# Designing a nanobody against QueD

How can a binder cover hydrophobic side chains that lie among charged ones? Burying nonpolar surface is favorable, but taking water from a charge is costly unless a partner replaces it. This site on 6-carboxytetrahydropterin synthase QueD poses that problem, with isoleucines on helices bordered by lysines and an acidic loop.

Target sequence: MKDLQAISDGMFRIRIEDDFDASHMIPNHAGKCRNLHGHFYKVEVFSIGNELDDNGILRDSDFIDLKRTLSDIVSKYDHKHLNDIIGDDTTAENIAKIIFKELKDRDIKKLEKVRIWESPRNYAEYWE

Starting nanobody: EVQLVESGGGLVQAGGSLRLSCVASGISSSDFFFAWYRQPPGNERDWVATIINSLLRYADSVKGRFTVSRDNAKNTLYLQMNSLEPEDTATYYCWDIIRDIWGQGTLVTVSS

A model of the two together, with the target as the first chain:
């Protein structure tokens, strides 16, 4: 007789976000100027479930753990020369899929989807 | 446990070719997100090439000379290196982008 009272007749979704800047430099050649430009990405991660724990938190998915895990993942992309990995031809779709797979590899439970904003108006999402 | 093992390094004359392998064990995904890096003696680790499924990217210093390929059945990443120069001398590493795991490296020495 466990958990029937913890299971909701509806669904809960939680969302956390982080961001990273994939900066790179364009080489200056022959009478040249040097340009610095970056690709700023906002990352959103969604978890979903129908059960709360005794403290009213979504079971197996709380904001602190989810945000910490995402922060660890994003830190390897942020403010480094990640142009090697994420170039101009790497799409938001691929980035969303990569981050989703990284979260799954780190055993994030209840993971619903990842959303990547490539601009203030455009995003891509990946889920399984 | 996921593990990466590079092989195929060795001594080669300038102008020669080598094929490096990186075998990934413990992976059952159809996605192939890997990179090759190299560390010349006494220098920092430099990016060489990236594969994100069908997307291939190469550092300018190796374009046209190096080619990345894959064998999904063997979970193996390859780096074909042609027209080798002494400046290509380095320890070559593969990197699993998703799992943030590096192999132990394989040494390539290009003599003049």
């Amino acid at each position: 007789m466990k958990d029937l009272q913890a299971i909701s007749d509806g669904m809960f979704r939680i969302r956390i976000e982080d961001d990273f800047d994939a900066s790179h430099m364009i080489p200056n050649h022959a009478g040249k100027c040097r340009n610095l430009h970056g690709h700023f990405y906002k990352v959103e991660v969604f978890s979903i479930g129908n059960e709360l724990d005794d403290n009213g938190i979504l079971r197996d998915s709380d904001f602190i753990d989810l945000k910490r895990t995402l922060s660890d993942i994003v830190s390897k992309y942020d403010h480094k020369h990640l142009n090697d990995i994420i170039g101009d031809d790497t799409t938001a779709e691929n980035i969303a899929k990569i981050i989703f797979k990284e979260l799954k590899d780190r055993d994030i439970k209840k993971l619903e989807k990842v959303r990547i904003w490539e601009s203030p108006r455009n995003y891509a999402e990946y889920w399984e | 446990e996921v593990q990466l093992v590079e092989s195929g390094g060795g001594l080669v004359q300038a102008g020669g070719s080598l094929r490096l392998s990186c075998v990934a064990s413990g992976i059952s995904s159809s996605d192939f997100f890997f990179a090759w890096y190299r560390q010349p003696p006494g220098n920092e680790r430099d990016w060489v090439a990236t594969i994100i499924n069908s997307l291939l990217r190469y550092a300018d210093s190796v374009k046209g000379r190096f080619t990345v390929s894959r064998d999904n059945a063997k979970n193996t990443l390859y780096l074909q290196m042609n027209s080798l120069e002494p400046e290509d001398t380095a320890t070559y590493y593969c990197w699993d982008i998703i799992r943030d795991i590096w192999g132990q490296g394989t040494l390539v020495t290009v003599s003049s």

All structures and binding outcomes here are computed predictions, and none comes from an experiment. Numbering is sequential along each chain and follows no antibody scheme.

Initially, binder Phe33, Ile52 and Ile98 gather around the target's own Ile98, while binder Trp95 and Ile97 cover target Ile85. Binder Asp31, Arg57 and Arg99 supply salt bridges. Each round makes substitutions in the running best, at first the starting nanobody.

## CDR1, CDR2 and the acidic loop

Round 1 combines Phe33→Tyr, Ile52→Phe and Leu55→Arg, for a large predicted loss. Originally, Phe33 in CDR1 and Ile52 in CDR2 touch target Ile98, while Leu55 lies against target Asp89 and Thr90. The variant cannot be placed reliably, so its contacts offer no explanation.

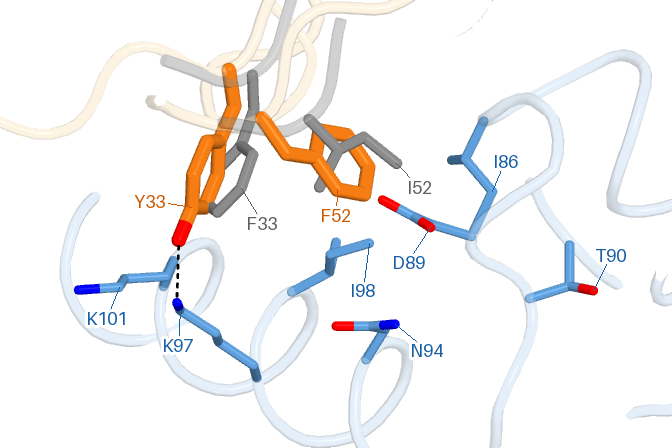
Ile52→Phe and Phe33→Tyr near target Ile86, Lys97 and Ile98, with old side chains gray, new ones orange and target residues blue. The close-ups each come from a single predicted structure, whose polar contacts are dashed; the text follows the consensus of the predictions, so the two can differ.

In round 2, Ile52→Tyr, Leu55→Ser and Arg57→Ser are expected to reduce affinity. Arg57 ordinarily pairs with target Asp89 and hydrogen-bonds to the backbone of target Asn83 and Asp84. Shortening it along with Leu55 may leave the acidic loop poorly held, though the new pose is uncertain.

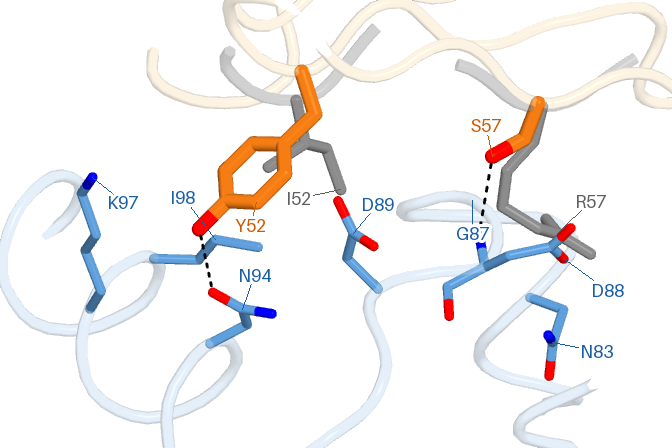
Arg57→Ser and Ile52→Tyr with target Asn83, Asp89 and Ile98.

## CDR3 and the helices

Round 3 tries Ile97→Leu, Ile98→Val and Arg99→Ile, and the predicted loss is large. The original segment hydrogen-bonds to target Lys76, covers target Ile85 and Ile98, and forms a salt bridge with target Asp105. Isoleucine cannot keep that bridge, a possible cause that no dependable structure confirms.

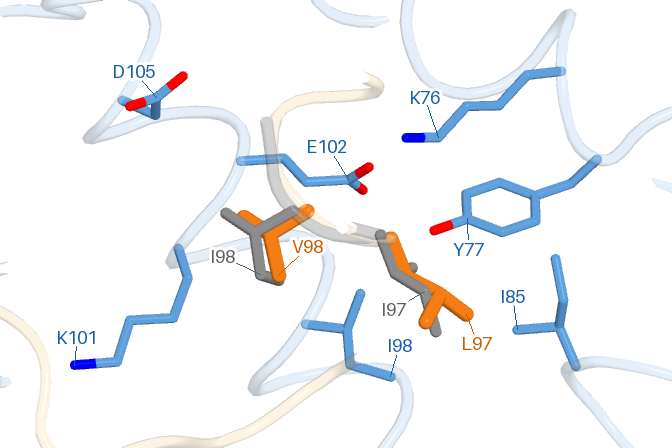
Ile98→Val and Ile97→Leu overlaid on the earlier pose, beside target Lys76, Ile85 and Ile98.

## Around the target's Ile86 and Ile98

Phe33→Tyr, Ile52→Leu and Arg57→Ser give a predicted gain in round 4. Tyr33 stays against target Ile98 and adds a hydrogen bond to target Lys97. Leu52 reaches target Ile86 as well as Ile98, and the backbone of binder Ile98 gains a hydrogen bond to target Arg106.

There are costs: Ser57 only grazes the loop that arginine held, and binder Thr50 loses its hydrogen bond to the backbone of target Asp84. Broader hydrophobic coverage and the new bonds may outweigh these. The variant becomes the running best.

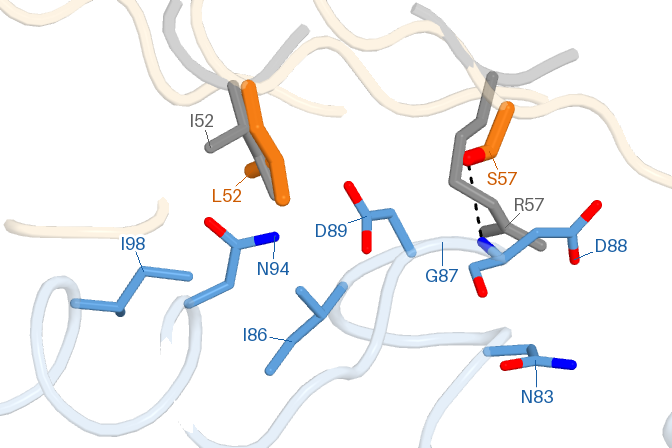
Arg57→Ser and Ile52→Leu with target Ile86, Asp89 and Ile98.

Round 5 introduces Tyr33→Asp, Thr50→Ser and Leu55→Asn, which are expected to reduce affinity sharply. Tyr33 and Leu55 had rested on target Ile98 and Asp89 respectively, with Thr50 scarcely involved. No credible pose emerges, but a carboxylate seems a poor replacement for a ring beside isoleucine.

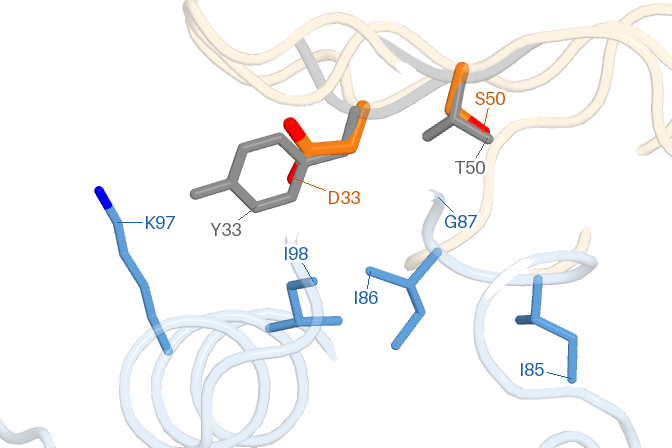
Tyr33→Asp and Thr50→Ser overlaid on the earlier pose, near target Ile85, Lys97 and Ile98.

With Asp31→Asn, Ser57→Asn and Arg99→Pro, round 6 brings a large predicted loss. The binder gives up the charges that paired Asp31 with target Lys97 and Lys101, and Arg99 with target Asp105. Proline may also distort CDR3, although the new geometry is unresolved.

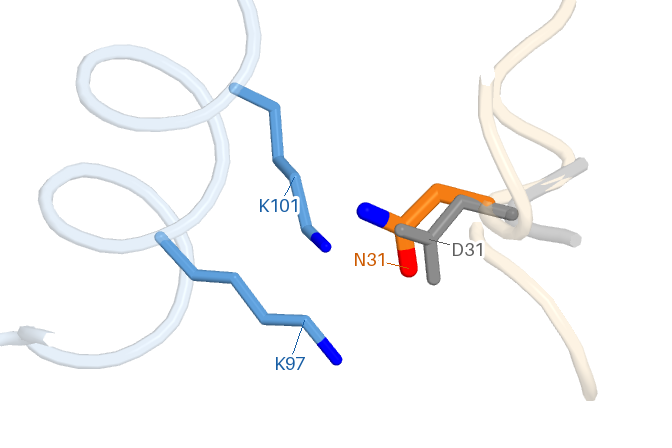
Asp31→Asn superimposed on the earlier pose, with target Lys97 and Lys101.

Round 7 makes Leu52→Ile, Leu55→Gln and Ile97→Asp, at a heavy predicted loss. Leu52 had spanned target Ile86 and Ile98, and binder Ile97 had bonded through its backbone to target Lys76. Aspartate might bring charge too near the hydrophobic patch, but there is no trustworthy pose to check.

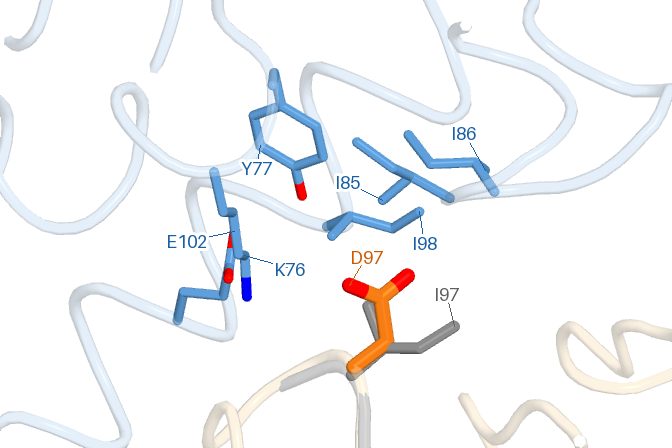
Ile97→Asp laid onto the earlier pose, among target Lys76, Ile85 and Glu102.

Leu52→Phe, Ile98→Leu and Asp100→Pro, in round 8, are expected to reduce affinity greatly. Binder Ile98 had fitted against target Ile98, Lys101, Glu102 and Asp105, whereas Asp100 made little contact. Altered branching or a proline constraint could upset CDR3; the variant's placement is too doubtful to tell.

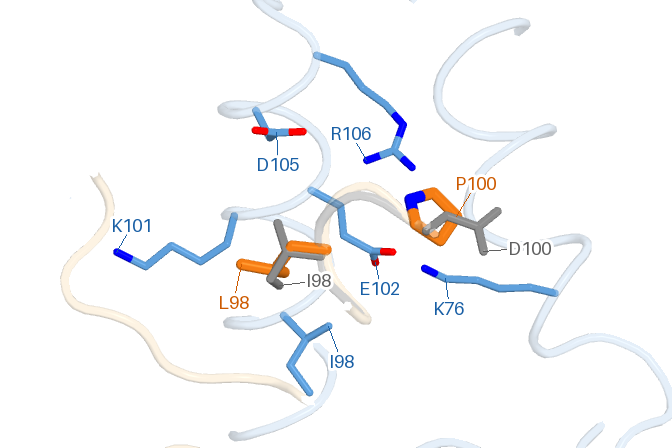
Ile98→Leu and Asp100→Pro overlaid on the earlier pose, with target Lys76, Ile98 and Arg106.

Round 9 combines Leu52→Phe, Asn53→Asp and Leu55→Arg, for a predicted gain. Phe52 keeps target Ile86 and Ile98 covered and extends to target Asn94. Asp53 turns a glancing contact with target Lys97 into a salt bridge, and Arg55 pairs with target Asp89, where leucine offered only packing. Binder Asp31 relinquishes target Lys97, while binder Tyr33 gains contact with target Lys101.

CDR2 now has an aromatic ring alongside charges that complement the target, a plausible reason for the gain. All three substitutions carry forward. Phe52 and Arg55 also appeared in round 1, so their value seems to depend on their neighbors.

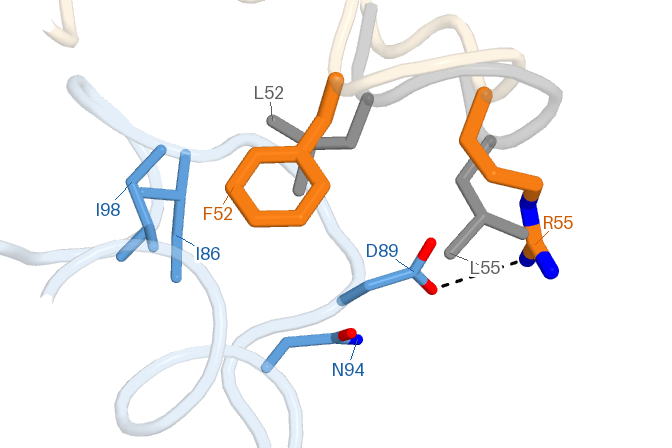
Leu52→Phe and Leu55→Arg with target Ile86, Asp89, Asn94 and Ile98.

## CDR2 and its charged neighbors

In round 10, Phe52→Leu, Arg55→Lys and Asp100→Asn produce a predicted loss. Leu52 retains only target Ile86, Lys55 merely brushes target Asp89, and position 100 stays peripheral. Binder Trp47 gains contact with target Gly87, but Asp53 loses its salt bridge, and binder Thr50 and Ile97 lose their hold on target Ile85. Keeping a positive charge evidently does not guarantee an ion pair.

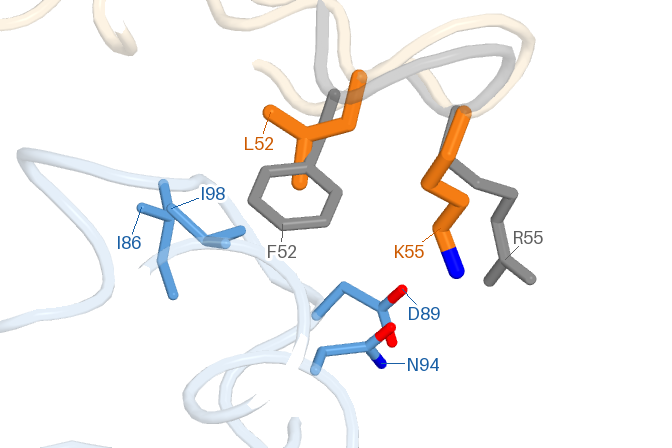
Phe52→Leu and Arg55→Lys with target Ile86, Asp89 and Ile98.

Round 11 tests Tyr33→Phe, Thr50→Val and Phe52→Trp, and a large predicted loss follows. In the running best, Thr50 hydrogen-bonds to the backbone of target Ile85. Valine has a similar shape but no hydroxyl, and tryptophan may crowd the space Phe52 fills. Without a reliable pose, both explanations are tentative.

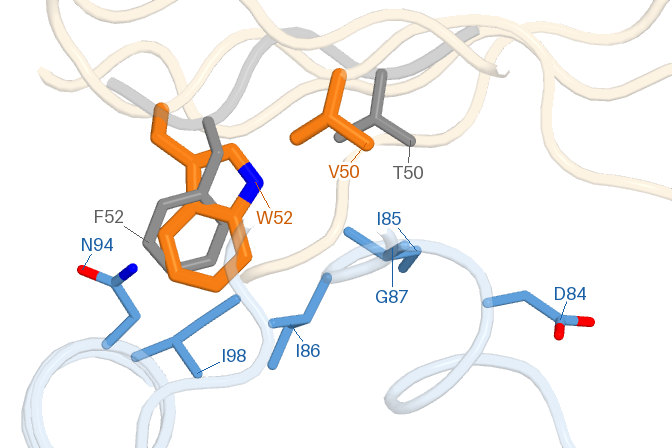
Phe52→Trp and Thr50→Val with target Ile85, Ile86 and Asn94.

Thr50→Asn, Asp53→Glu and Arg55→His are expected to reduce affinity substantially in round 12. The old side chains engage the target's Ile85 backbone, Lys97 and Asp89 respectively. The new contacts are undetermined, but changed reach could misalign these interactions, and histidine is mostly uncharged at neutral pH.

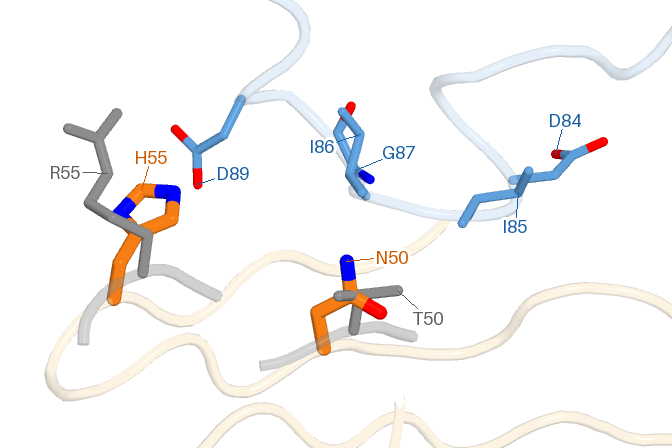
Thr50→Asn and Arg55→His with target Ile85, Gly87 and Asp89.

## The helical face and its edges

Round 13 brings Asp31→Val, Tyr33→Asp and Ile97→Met, with a large predicted loss. It removes the carboxylate paired with target Lys101 and the ring covering target Ile98, and changes the side chain on target Ile85. Any of these could contribute, and no convincing pose separates them.

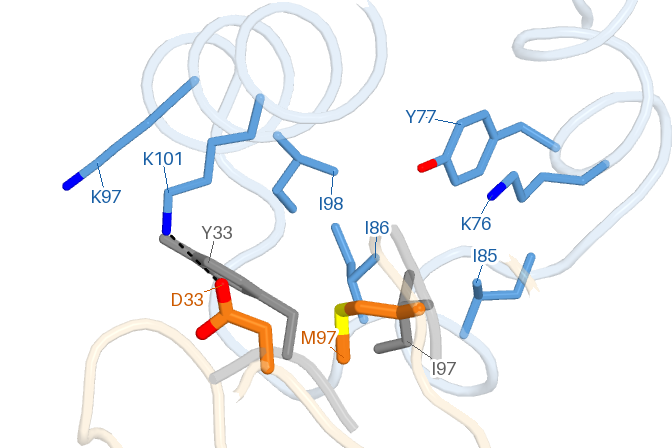
Ile97→Met and Tyr33→Asp with target Ile85, Ile98 and Lys101.

For Asp31→Pro, Tyr33→Asn and Phe52→Leu in round 14, the predicted loss is severe. Both rings that met target Ile98 disappear, along with the charge facing target Lys101. Thinner coverage of that helix is a reasonable inference, though the binder's position is unclear.

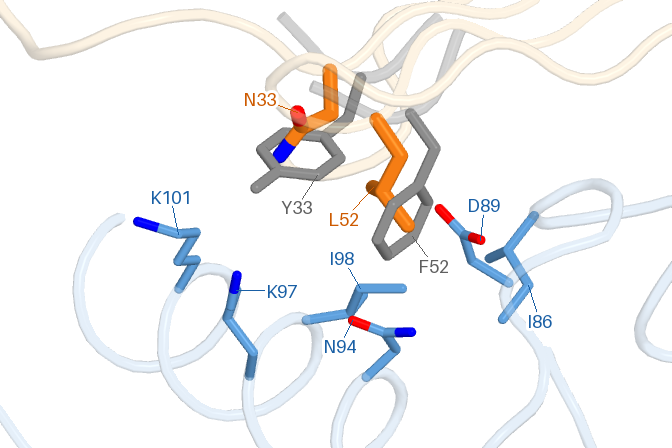
Phe52→Leu and Tyr33→Asn with target Ile86, Ile98 and Lys101.

Round 15 introduces Leu56→Pro, Ile97→Leu and Asp100→Ser, which are expected to enhance affinity. Leu97 preserves the backbone hydrogen bond to target Lys76 while shifting its packing from target Ile85 to Ile86 and Ile98. Ser100 hydrogen-bonds to target Lys76, which aspartate only skimmed. Elsewhere, binder Phe52 reaches target Asp89 and binder Ile98 leaves target Glu102.

A closer CDR3 fit may explain the gain. Pro56, like the leucine before it, has no steady target contact, so any contribution is probably indirect. This is the new running best.

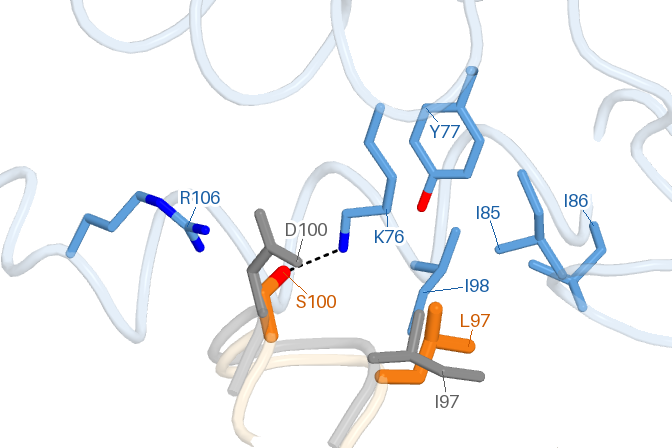
Ile97→Leu and Asp100→Ser with target Lys76, Ile85, Ile86 and Ile98.

Leu97→Phe, Ile98→Arg and Arg99→Phe give round 16 a large predicted loss. The aliphatic pair had flanked target Ile98, and Arg99 had paired with target Asp105. No clear pose results, but moving the positive charge into a packing position and adding bulk probably spoils that match.

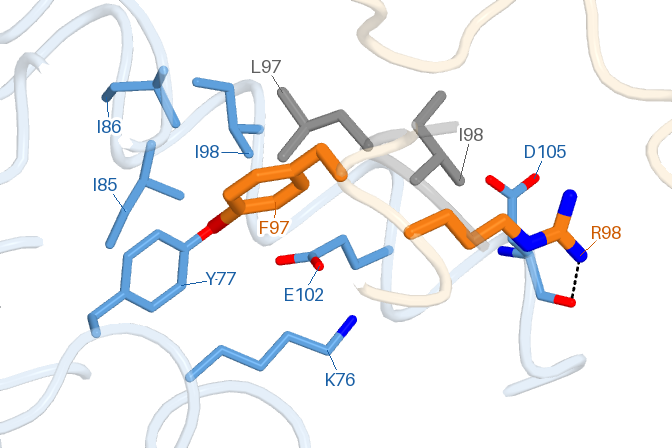
Leu97→Phe and Ile98→Arg with target Ile86, Ile98 and Asp105.

In round 17, Tyr33→Phe, Phe52→Ile and Leu97→Pro are expected to reduce affinity markedly. All three replaced residues touch target Ile98. The variant has no dependable placement; smaller side chains may uncover the patch, and proline may bend the backbone away from target Lys76.

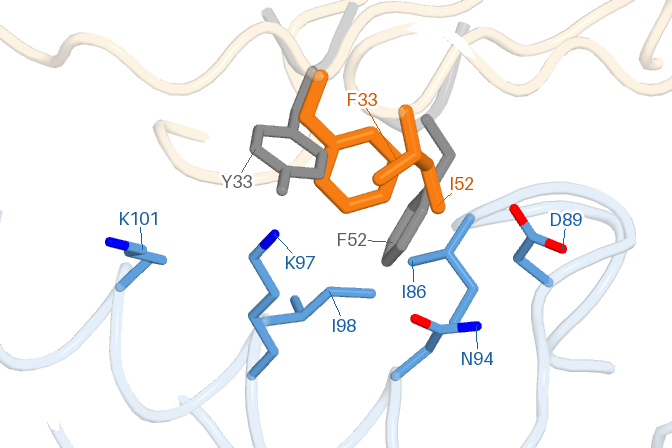
Phe52→Ile and Tyr33→Phe with target Ile86, Ile98 and Lys101.

Round 18 tries Tyr33→Gln, Ser57→Asn and Ser100→Gln, for a large predicted loss. In the running best, Ser57 hydrogen-bonds to the backbone of target Asp88, and Ser100 to target Lys76. Longer amides may overshoot these partners while the Tyr33 ring is also lost, but the new arrangement is uncertain.

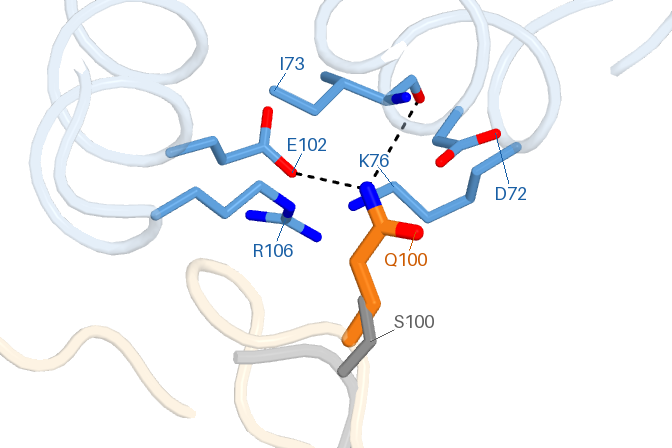
Ser100→Gln with target Lys76, Glu102 and Arg106.

With Asp31→Asn, Thr50→Ser and Asp53→Gln, round 19 shows a steep predicted loss. Neutral amides cannot keep the salt bridges to target Lys101 and Lys97, and serine lacks a methyl group that may help Thr50 lie against target Ile86. No firm pose shows which matters most.

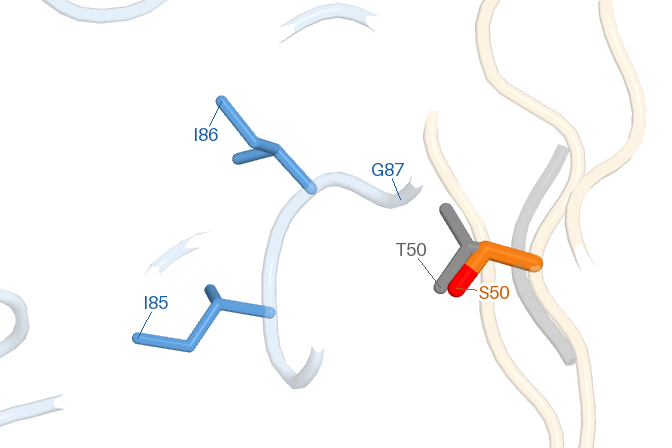
Thr50→Ser overlaid on the earlier pose, beside target Ile85, Ile86 and Gly87.

## The whole interface

The overall best is the design from round 15, a large predicted gain over the start, with an interface modelled at moderate confidence. It carries Phe33→Tyr, Ile52→Phe, Asn53→Asp, Leu55→Arg, Leu56→Pro, Arg57→Ser, Ile97→Leu and Asp100→Ser.

Final nanobody: EVQLVESGGGLVQAGGSLRLSCVASGISSSDFYFAWYRQPPGNERDWVATIFDSRPSYADSVKGRFTVSRDNAKNTLYLQMNSLEPEDTATYYCWDLIRSIWGQGTLVTVSS

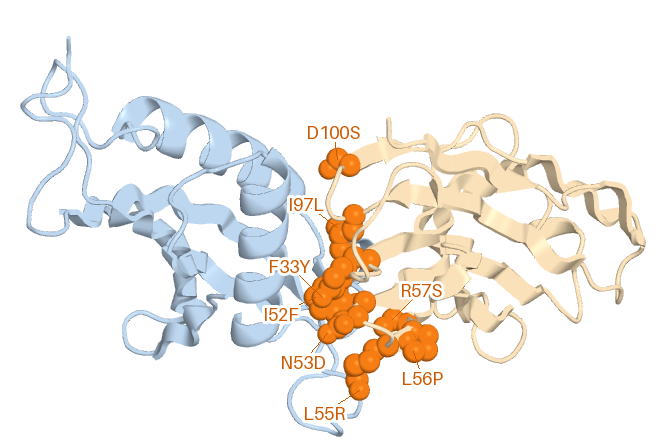
The final complex, with the target pale blue, the binder pale orange and side chains that differ from the start as orange spheres.

The predictions favor a hydrophobic cover for the target's Ile86 and Ile98 patch, built from aromatic binder Tyr33 and Phe52 and aliphatic binder Leu97 and Ile98. Binder Trp95 covers target Ile85, and framework Tyr37 and Trp47 meet target Asp84, though these three were never varied.

Around this center they favor complementary charges, with binder Asp31, Asp53, Arg55 and Arg99 facing target Lys101, Lys97, Asp89 and Asp105 respectively. Small hydroxyl-bearing residues suit binder positions 50, 57 and 100, where they form hydrogen bonds.

Because the substitutions came in groups, each preference is provisional. Within that limit, the predictions argue against trading the binder's ring at 33 for a small polar side chain, placing charge at its positions 97 or 98, neutralizing these salt bridges, or introducing proline into CDR3.